# A nanobody against a YCII-related protein from Nocardia alba

The target is a YCII-related domain-containing protein from Nocardia alba, and the sequence may cover just one domain.

Target sequence: MAHLVYFKKIRDELTEVEYLWGPSRDELDSSLVIDKTTFAALPGPPDSPAGQIILRARRGSDWPEVGVIAS

Starting nanobody: QVQLVESGGGLVQAGDSLRLSCAASGRTSSIYAMAWFRQAPGKEREFVAAIRWDYGFTYYADSVRGRFTISKDNAKNTVNLRMNSLKSEDTAIYYCAALDKSGPFLSLLSGDDLYWGQGTQVTVSS

In silico complex, binder last:
């Protein structure tokens, strides 16, 4: 079965965006912050879903509000 | 103004554990996060670990994940770094840092606009 990671944007500021993420929509137990210009992230890949969220943002022109990633 | 004082550094052997502490004083009510950085001789200062003051989320550099644990004591305004399974490449001056609520969170990665302690030496011999 695919490993699923759920994420939800909780902050979207001029220079950075923050997501909560975790194994289900009700278990968002981790935090991730991404620089909107440099794409530096804390935590960075592979320790977070930052890479996939950045890819979606670059392709979709907006930082996604919510989502799920199958890995 | 926030003042940070590190303690707990020393000389240990590879495989050993060590616990660092950092005490914050002054205008501590504005602290948003606290962190550890390290700088080995001839290298750039690098991020090690951070903890959110209000939520307790933790963040680790890839090189220390699973070996180091950051924790906090809000009543004492302290942050601790427990370092297990130490390696010679962990040898460095370890600096405590604090992020003020007025700055961007990712200052924790760059090291810009943080309050800094004076550092404590950790030396790991083989």
């Amino acid at each position: 079965m695919a490993h699923l990671v759920y994420f939800k944007k909780i902050r979207d500021e001029l220079t950075e965006v923050e997501y909560l993420w975790g194994p289900s929509r009700d278990e968002l137990d981790s935090s991730l912050v991404i620089d909107k210009t440099t794409f530096a992230a804390l935590p960075g890949p592979p320790d977070s879903p930052a890479g996939q969220i950045i890819l979606r943002a670059r392709r979709g022109s907006d930082w996604p509000e919510v989502g799920v990633i199958a890995s | 103004q926030v003042q940070l004082v590190e303690s707990g550094g020393g000389l240990v052997q590879a495989g050993d554990s060590l616990r660092l502490s950092c005490a914050a004083s002054g205008r501590t009510s504005s602290i948003y996060a606290m962190a550890w950085f390290r700088q080995a001789p001839g290298k750039e200062r690098e991020f090690v670990a951070a903890i959110r003051w209000d939520y307790g989320f933790t963040y680790y550099a890839d090189s220390v994940r699973g070996r180091f644990t950051i924790s906090k004591d809000n009543a004492k305004n302290t942050v601790n770094l427990r370092m297990n399974s130490l390696k010679s490449e962990d040898t460095a001056i370890y600096y405590c840092a604090a992020l003020d609520k007025s700055g961007p969170f990712l200052s924790l990665l760059s090291g810009d606009d943080l309050y800094w302690g004076q550092g404590t030496q950790v030396t790991v011999s083989s």

Residues are numbered sequentially along each chain, without an antibody numbering scheme. Every structure here, and every gain or loss in binding, is a computational estimate rather than a measurement.

The starting design sits across the target's strands and an adjoining loop. In CDR2, Arg52 forms a salt bridge with target Glu18, Arg52 and Tyr59 hydrogen-bond to Ser31, and Phe57 lies alongside. In CDR3, Phe105 and Leu106 make backbone hydrogen bonds with target Glu16, while Phe105, Leu108 and Leu109 gather around target Leu42. The binder's framework reaches Leu42 through Phe47 and Asp47 through Arg65.

## CDR2 and the periphery

Step 1 makes the CDR2 mutation Phe57→Ser, and predicted binding is greatly reduced. The phenylalanine covers target Leu20, Asp29, Ser30 and Ser31, whereas the serine variant cannot be placed reliably. A small polar side chain probably leaves too much of this patch uncovered.

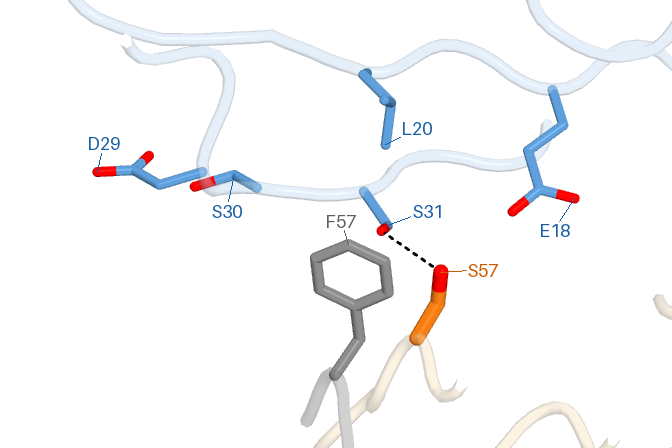
Phe57→Ser near target Glu18, Leu20 and Asp29 to Ser31, with the old side chain gray, the new one orange and target residues blue. These views use one predicted model apiece and draw its polar contacts as dashes; the text counts only contacts that most of the models share.

Step 2, Gly111→Gln in CDR3, is predicted to improve binding. Neither residue keeps up any contact with the target, so the contacts do not explain the gain, though replacing a flexible glycine might steady the loop. Gln111 joins the working design.

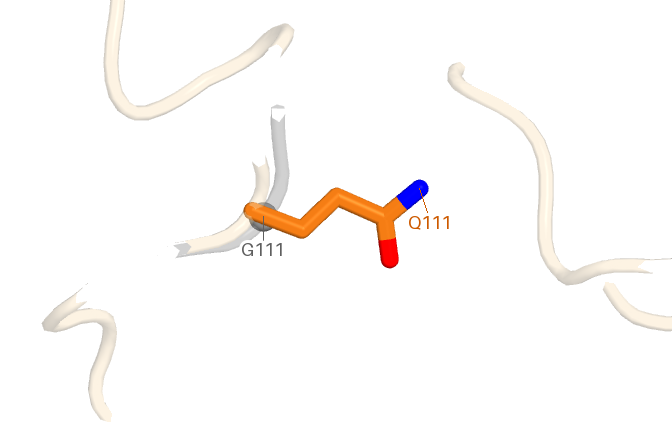
Gly111→Gln, with no target residue near enough to draw.

Step 3 brings Ile31→Leu in CDR1, which the calculation favors. Neither side chain engages the target steadily, but contacts shift elsewhere. Binder Tyr32 gains a hydrogen bond to target Arg11, and Phe47 takes over from Tyr59 against Pro43. Binder Arg65 hydrogen-bonds to the Gly44 backbone, while Asp62 no longer sits near the like-charged target Asp47. The benefit therefore appears indirect, perhaps a small reseating of the nanobody. Leu31 is carried forward with Gln111.

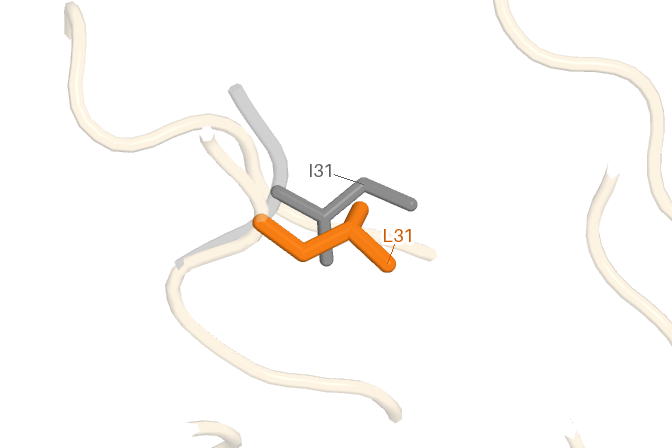
Ile31→Leu, with no target residue close enough to appear.

## Around target Leu42 and the neighboring strands

Step 4, Phe105→Arg in CDR3, is strongly disfavored by the calculation. Phe105 rests against target Val33 and Leu42 and shares a backbone hydrogen bond with Glu16. With arginine, no dependable binding mode emerges, plausibly because a charged group suits these hydrophobic neighbors poorly.

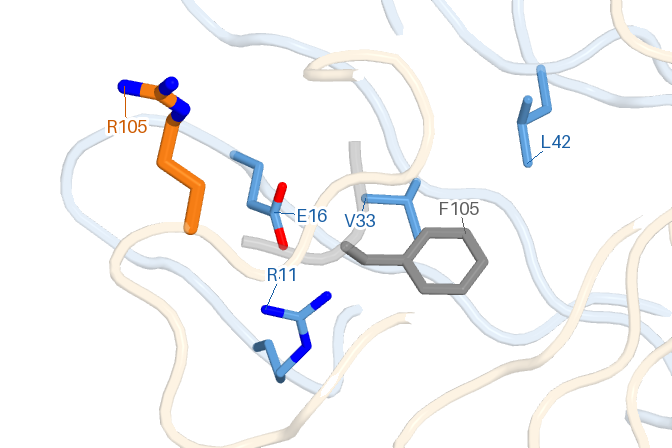
Phe105→Arg laid onto the earlier design's pose, with target Arg11, Glu16, Val33 and Leu42.

In step 5, the CDR3 mutation Leu108→Met sharply reduces predicted binding. Leucine sits firmly against target Leu42, which methionine only grazes. The framework also gives up its contacts with target Pro43 and Gly44, and binder Asp62 and Arg65 return toward Asp47. Hydrophobic character alone seems insufficient here.

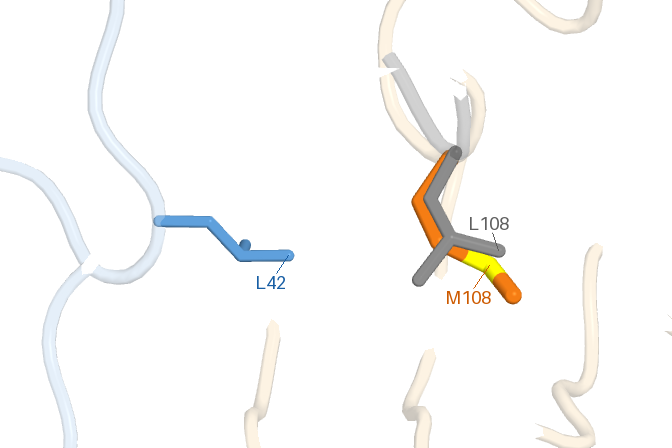
Leu108→Met beside target Leu42.

Step 6 tries Phe57→Ser again, now alongside Leu31 and Gln111, and it is predicted to impair binding severely. Of the ring's contacts, serine retains only a faint touch on target Ser31. Binder Arg52 also loses its hydrogen bond to Ser31, suggesting that the ring supports the neighboring polar contact.

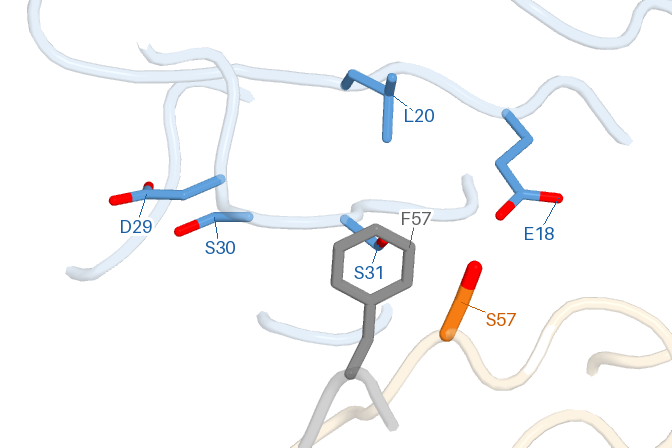
Phe57→Ser beside target Glu18, Leu20, Asp29, Ser30 and Ser31.

With Leu108→Val in step 7, predicted binding falls steeply. Where leucine meets target Leu42, the shorter valine may not reach, although the modelled complex is too uncertain to confirm this. Together with the methionine result, this points to a need for leucine's particular length and branching.

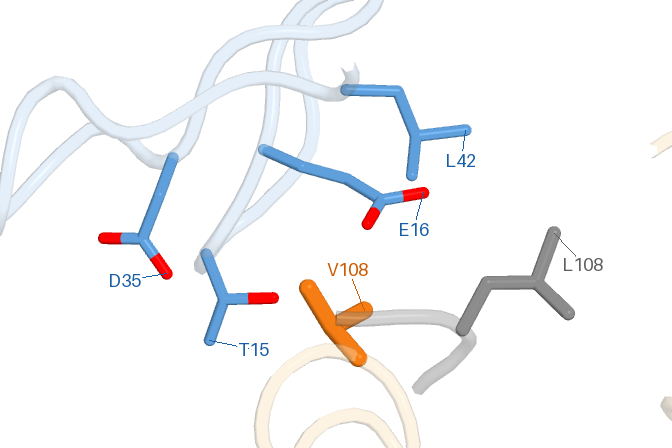
Leu108→Val laid onto the earlier design's pose, with target Thr15, Glu16, Asp35 and Leu42.

## The edge at target Arg11

Step 8 is Tyr32→Arg in CDR1, and predicted binding is reduced. Tyrosine's hydrogen bond to target Arg11 gives way to two positive charges close together, which probably repel. The framework contacts with target Pro43 and Gly44 disappear too, and binder Asp62 again approaches Asp47.

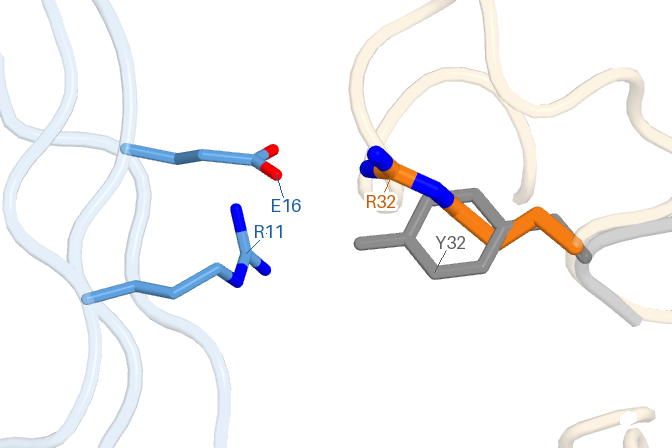
Tyr32→Arg near target Arg11 and Glu16.

## Along the strands bearing target Ser31 and Val33

Step 9, Phe57→Leu, is heavily disfavored by the calculation. Leucine keeps the contact with target Leu20 but none along Asp29 to Ser31. Binder Tyr59 gains a hydrogen bond to Glu18, while Arg52 loses its bond to Ser31. Since both serine and leucine fall short, the broad, flat face of the ring is probably what this patch needs.

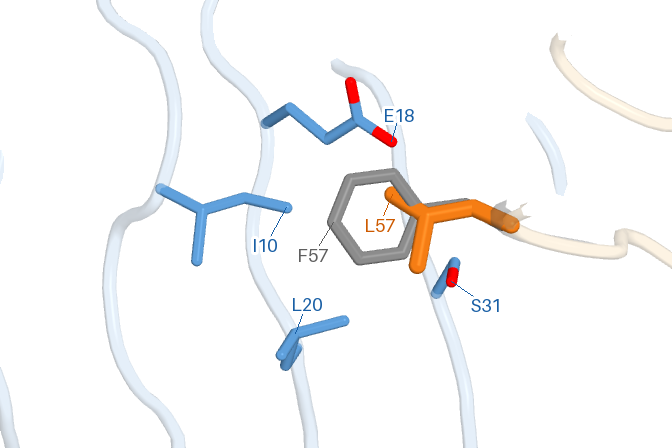
Phe57→Leu with the old binder laid onto the new pose, near target Ile10, Glu18, Leu20 and Ser31.

Step 10 introduces Leu106→Tyr in CDR3, which is predicted to impair binding greatly. Leucine nestles among target Glu16, Val33, Ile34 and Asp35, with a backbone hydrogen bond to Glu16. Tyrosine keeps only the Asp35 contact. The larger ring may not fit, pushing the loop out of hydrogen-bonding range.

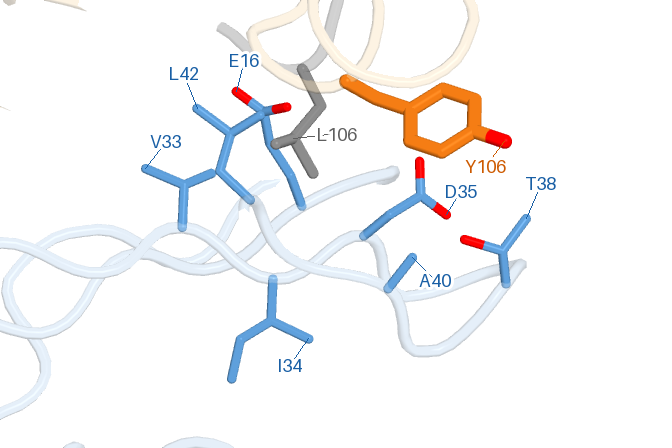
Leu106→Tyr among target Glu16, Val33, Ile34, Asp35, Thr38, Ala40 and Leu42.

At step 11, Tyr59→Phe in CDR2 leaves predicted binding much reduced. Phenylalanine still lies against target Leu42 and reaches Pro43, but it loses the hydrogen bond and the packing with Ser31. Binder Arg52 lets go of Ser31 as well. The side chains differ only by a hydroxyl, so that group appears to anchor this part of CDR2.

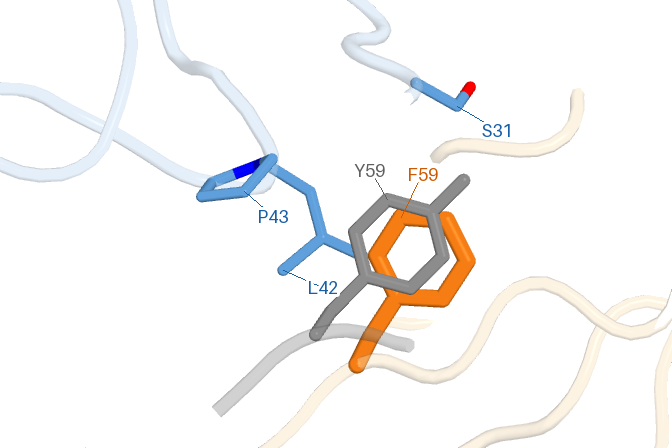
Tyr59→Phe beside target Ser31, Leu42 and Pro43.

The calculation also strongly disfavors step 12, Tyr59→Leu. Tyrosine spans target Ser31 and Leu42, while the leucine variant yields no trustworthy placement. Leucine lacks both ring and hydroxyl, so the result fits a need for the Ser31 hydrogen bond without separating it from shape.

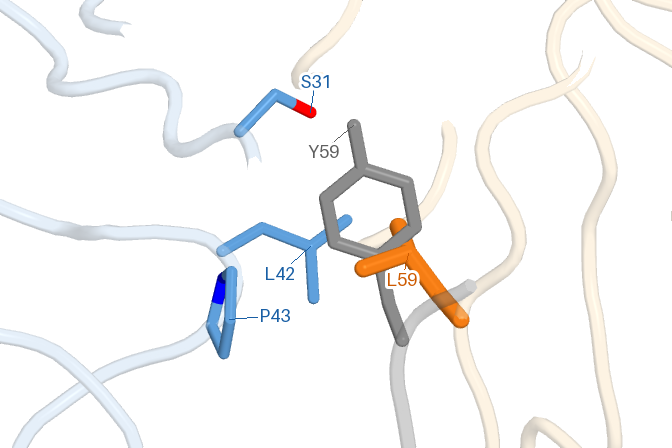
Tyr59→Leu beside target Ser31, Leu42 and Pro43.

## CDR3 against the target's loops

Step 13, Leu109→Arg in CDR3, brings a large drop in predicted binding. Leucine lies along target Ala40, Ala41 and Leu42, and with arginine the nanobody's position becomes uncertain. These nonpolar side chains offer little to compensate a charge, which is the likely difficulty.

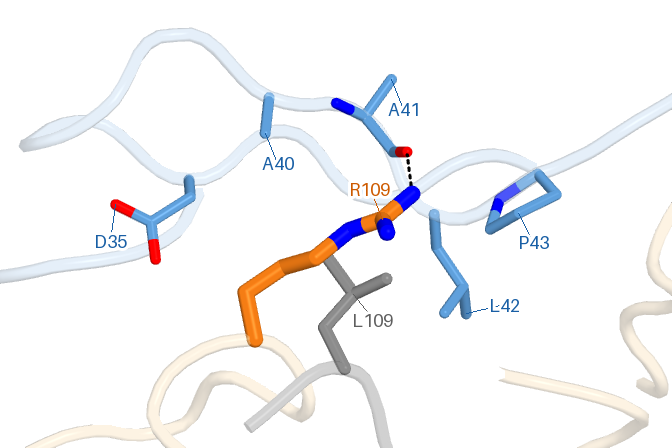
Leu109→Arg near target Asp35 and Ala40 to Pro43.

Step 14 makes Pro104→Val in CDR3, and it is predicted to impair binding severely. Proline only brushes target Thr15 and Glu16, yet the valine variant has no well-defined pose. Such light contacts hardly explain the loss. Proline may instead shape the backbone that presents binder Phe105 and Leu106.

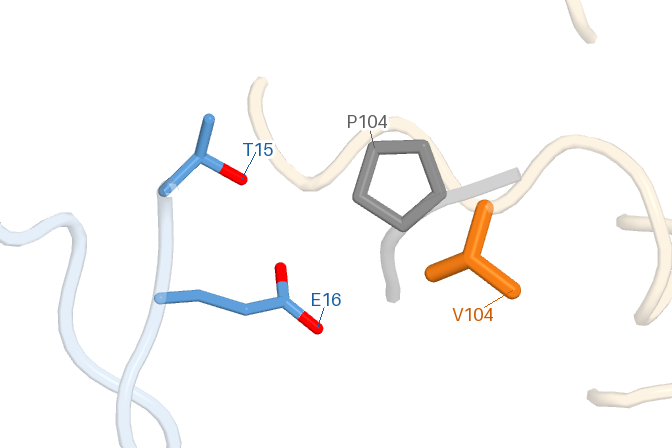
Pro104→Val laid onto the earlier design's pose, with target Thr15 and Glu16.

Under Pro104→Ala in step 15, predicted binding is again far lower. Alanine stays in marginal contact with target Glu16 but not Thr15, and binder Tyr32 loses its hydrogen bond to Arg11. Because a small replacement fares poorly just as a branched one does, lost rigidity is a likelier cause than crowding.

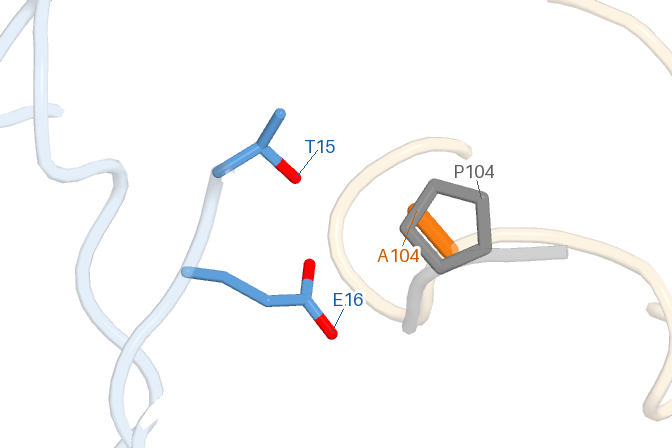
Pro104→Ala beside target Thr15 and Glu16.

Step 16, Leu109→Glu, is strongly disfavored by the calculation. In place of leucine's fit against target Ala40, Ala41 and Leu42, there is no credible modelled interface. Charges of both signs impair predicted binding here, which suggests that the site needs a nonpolar partner.

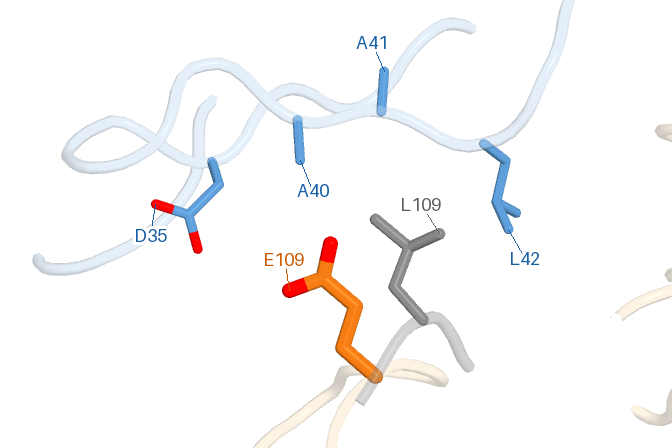
Leu109→Glu laid onto the earlier design's pose, with target Asp35, Ala40, Ala41 and Leu42.

## What this target wants from a binder

The best design is the working design from step 3, carrying Ile31→Leu and Gly111→Gln. Its predicted binding is much improved over the start, and its interface is modelled with confidence.

Final nanobody: QVQLVESGGGLVQAGDSLRLSCAASGRTSSLYAMAWFRQAPGKEREFVAAIRWDYGFTYYADSVRGRFTISKDNAKNTVNLRMNSLKSEDTAIYYCAALDKSGPFLSLLSQDDLYWGQGTQVTVSS

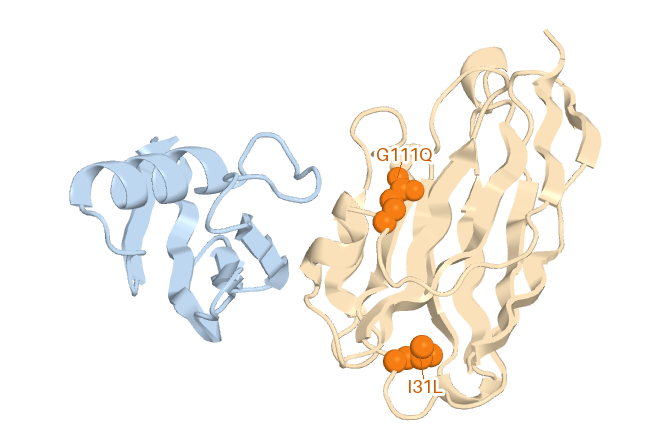
The whole final complex, with the target pale blue, the binder pale orange and the side chains that differ from the start as orange spheres.

The predictions favor a closely fitted hydrophobic cluster in CDR3. Binder Phe105 covers target Val33 and Leu42, Leu106 fits beside Val33 to Asp35, Leu108 meets Leu42, and Leu109 follows Ala40 to Leu42. Pro104 probably holds this loop in shape for its backbone hydrogen bonds with target Glu16.

In CDR2, they favor a broad aromatic ring at position 57, over target Leu20 and Asp29 to Ser31, and a tyrosine hydroxyl at 59 for Ser31. In CDR1, neutral Tyr32 suits target Arg11 better than a positive charge does. Binder Arg52, Phe47 and Arg65 also contribute modelled contacts, but no mutation tests them.

The calculations argue against charge at binder positions 105 and 109, a large ring at 106, a smaller side chain at 57 and replacing Pro104. Even the conservative swaps at 59 and 108 are costly. Both predicted gains come from positions without steady target contact, so the results favor preserving the contact residues and exploring around them.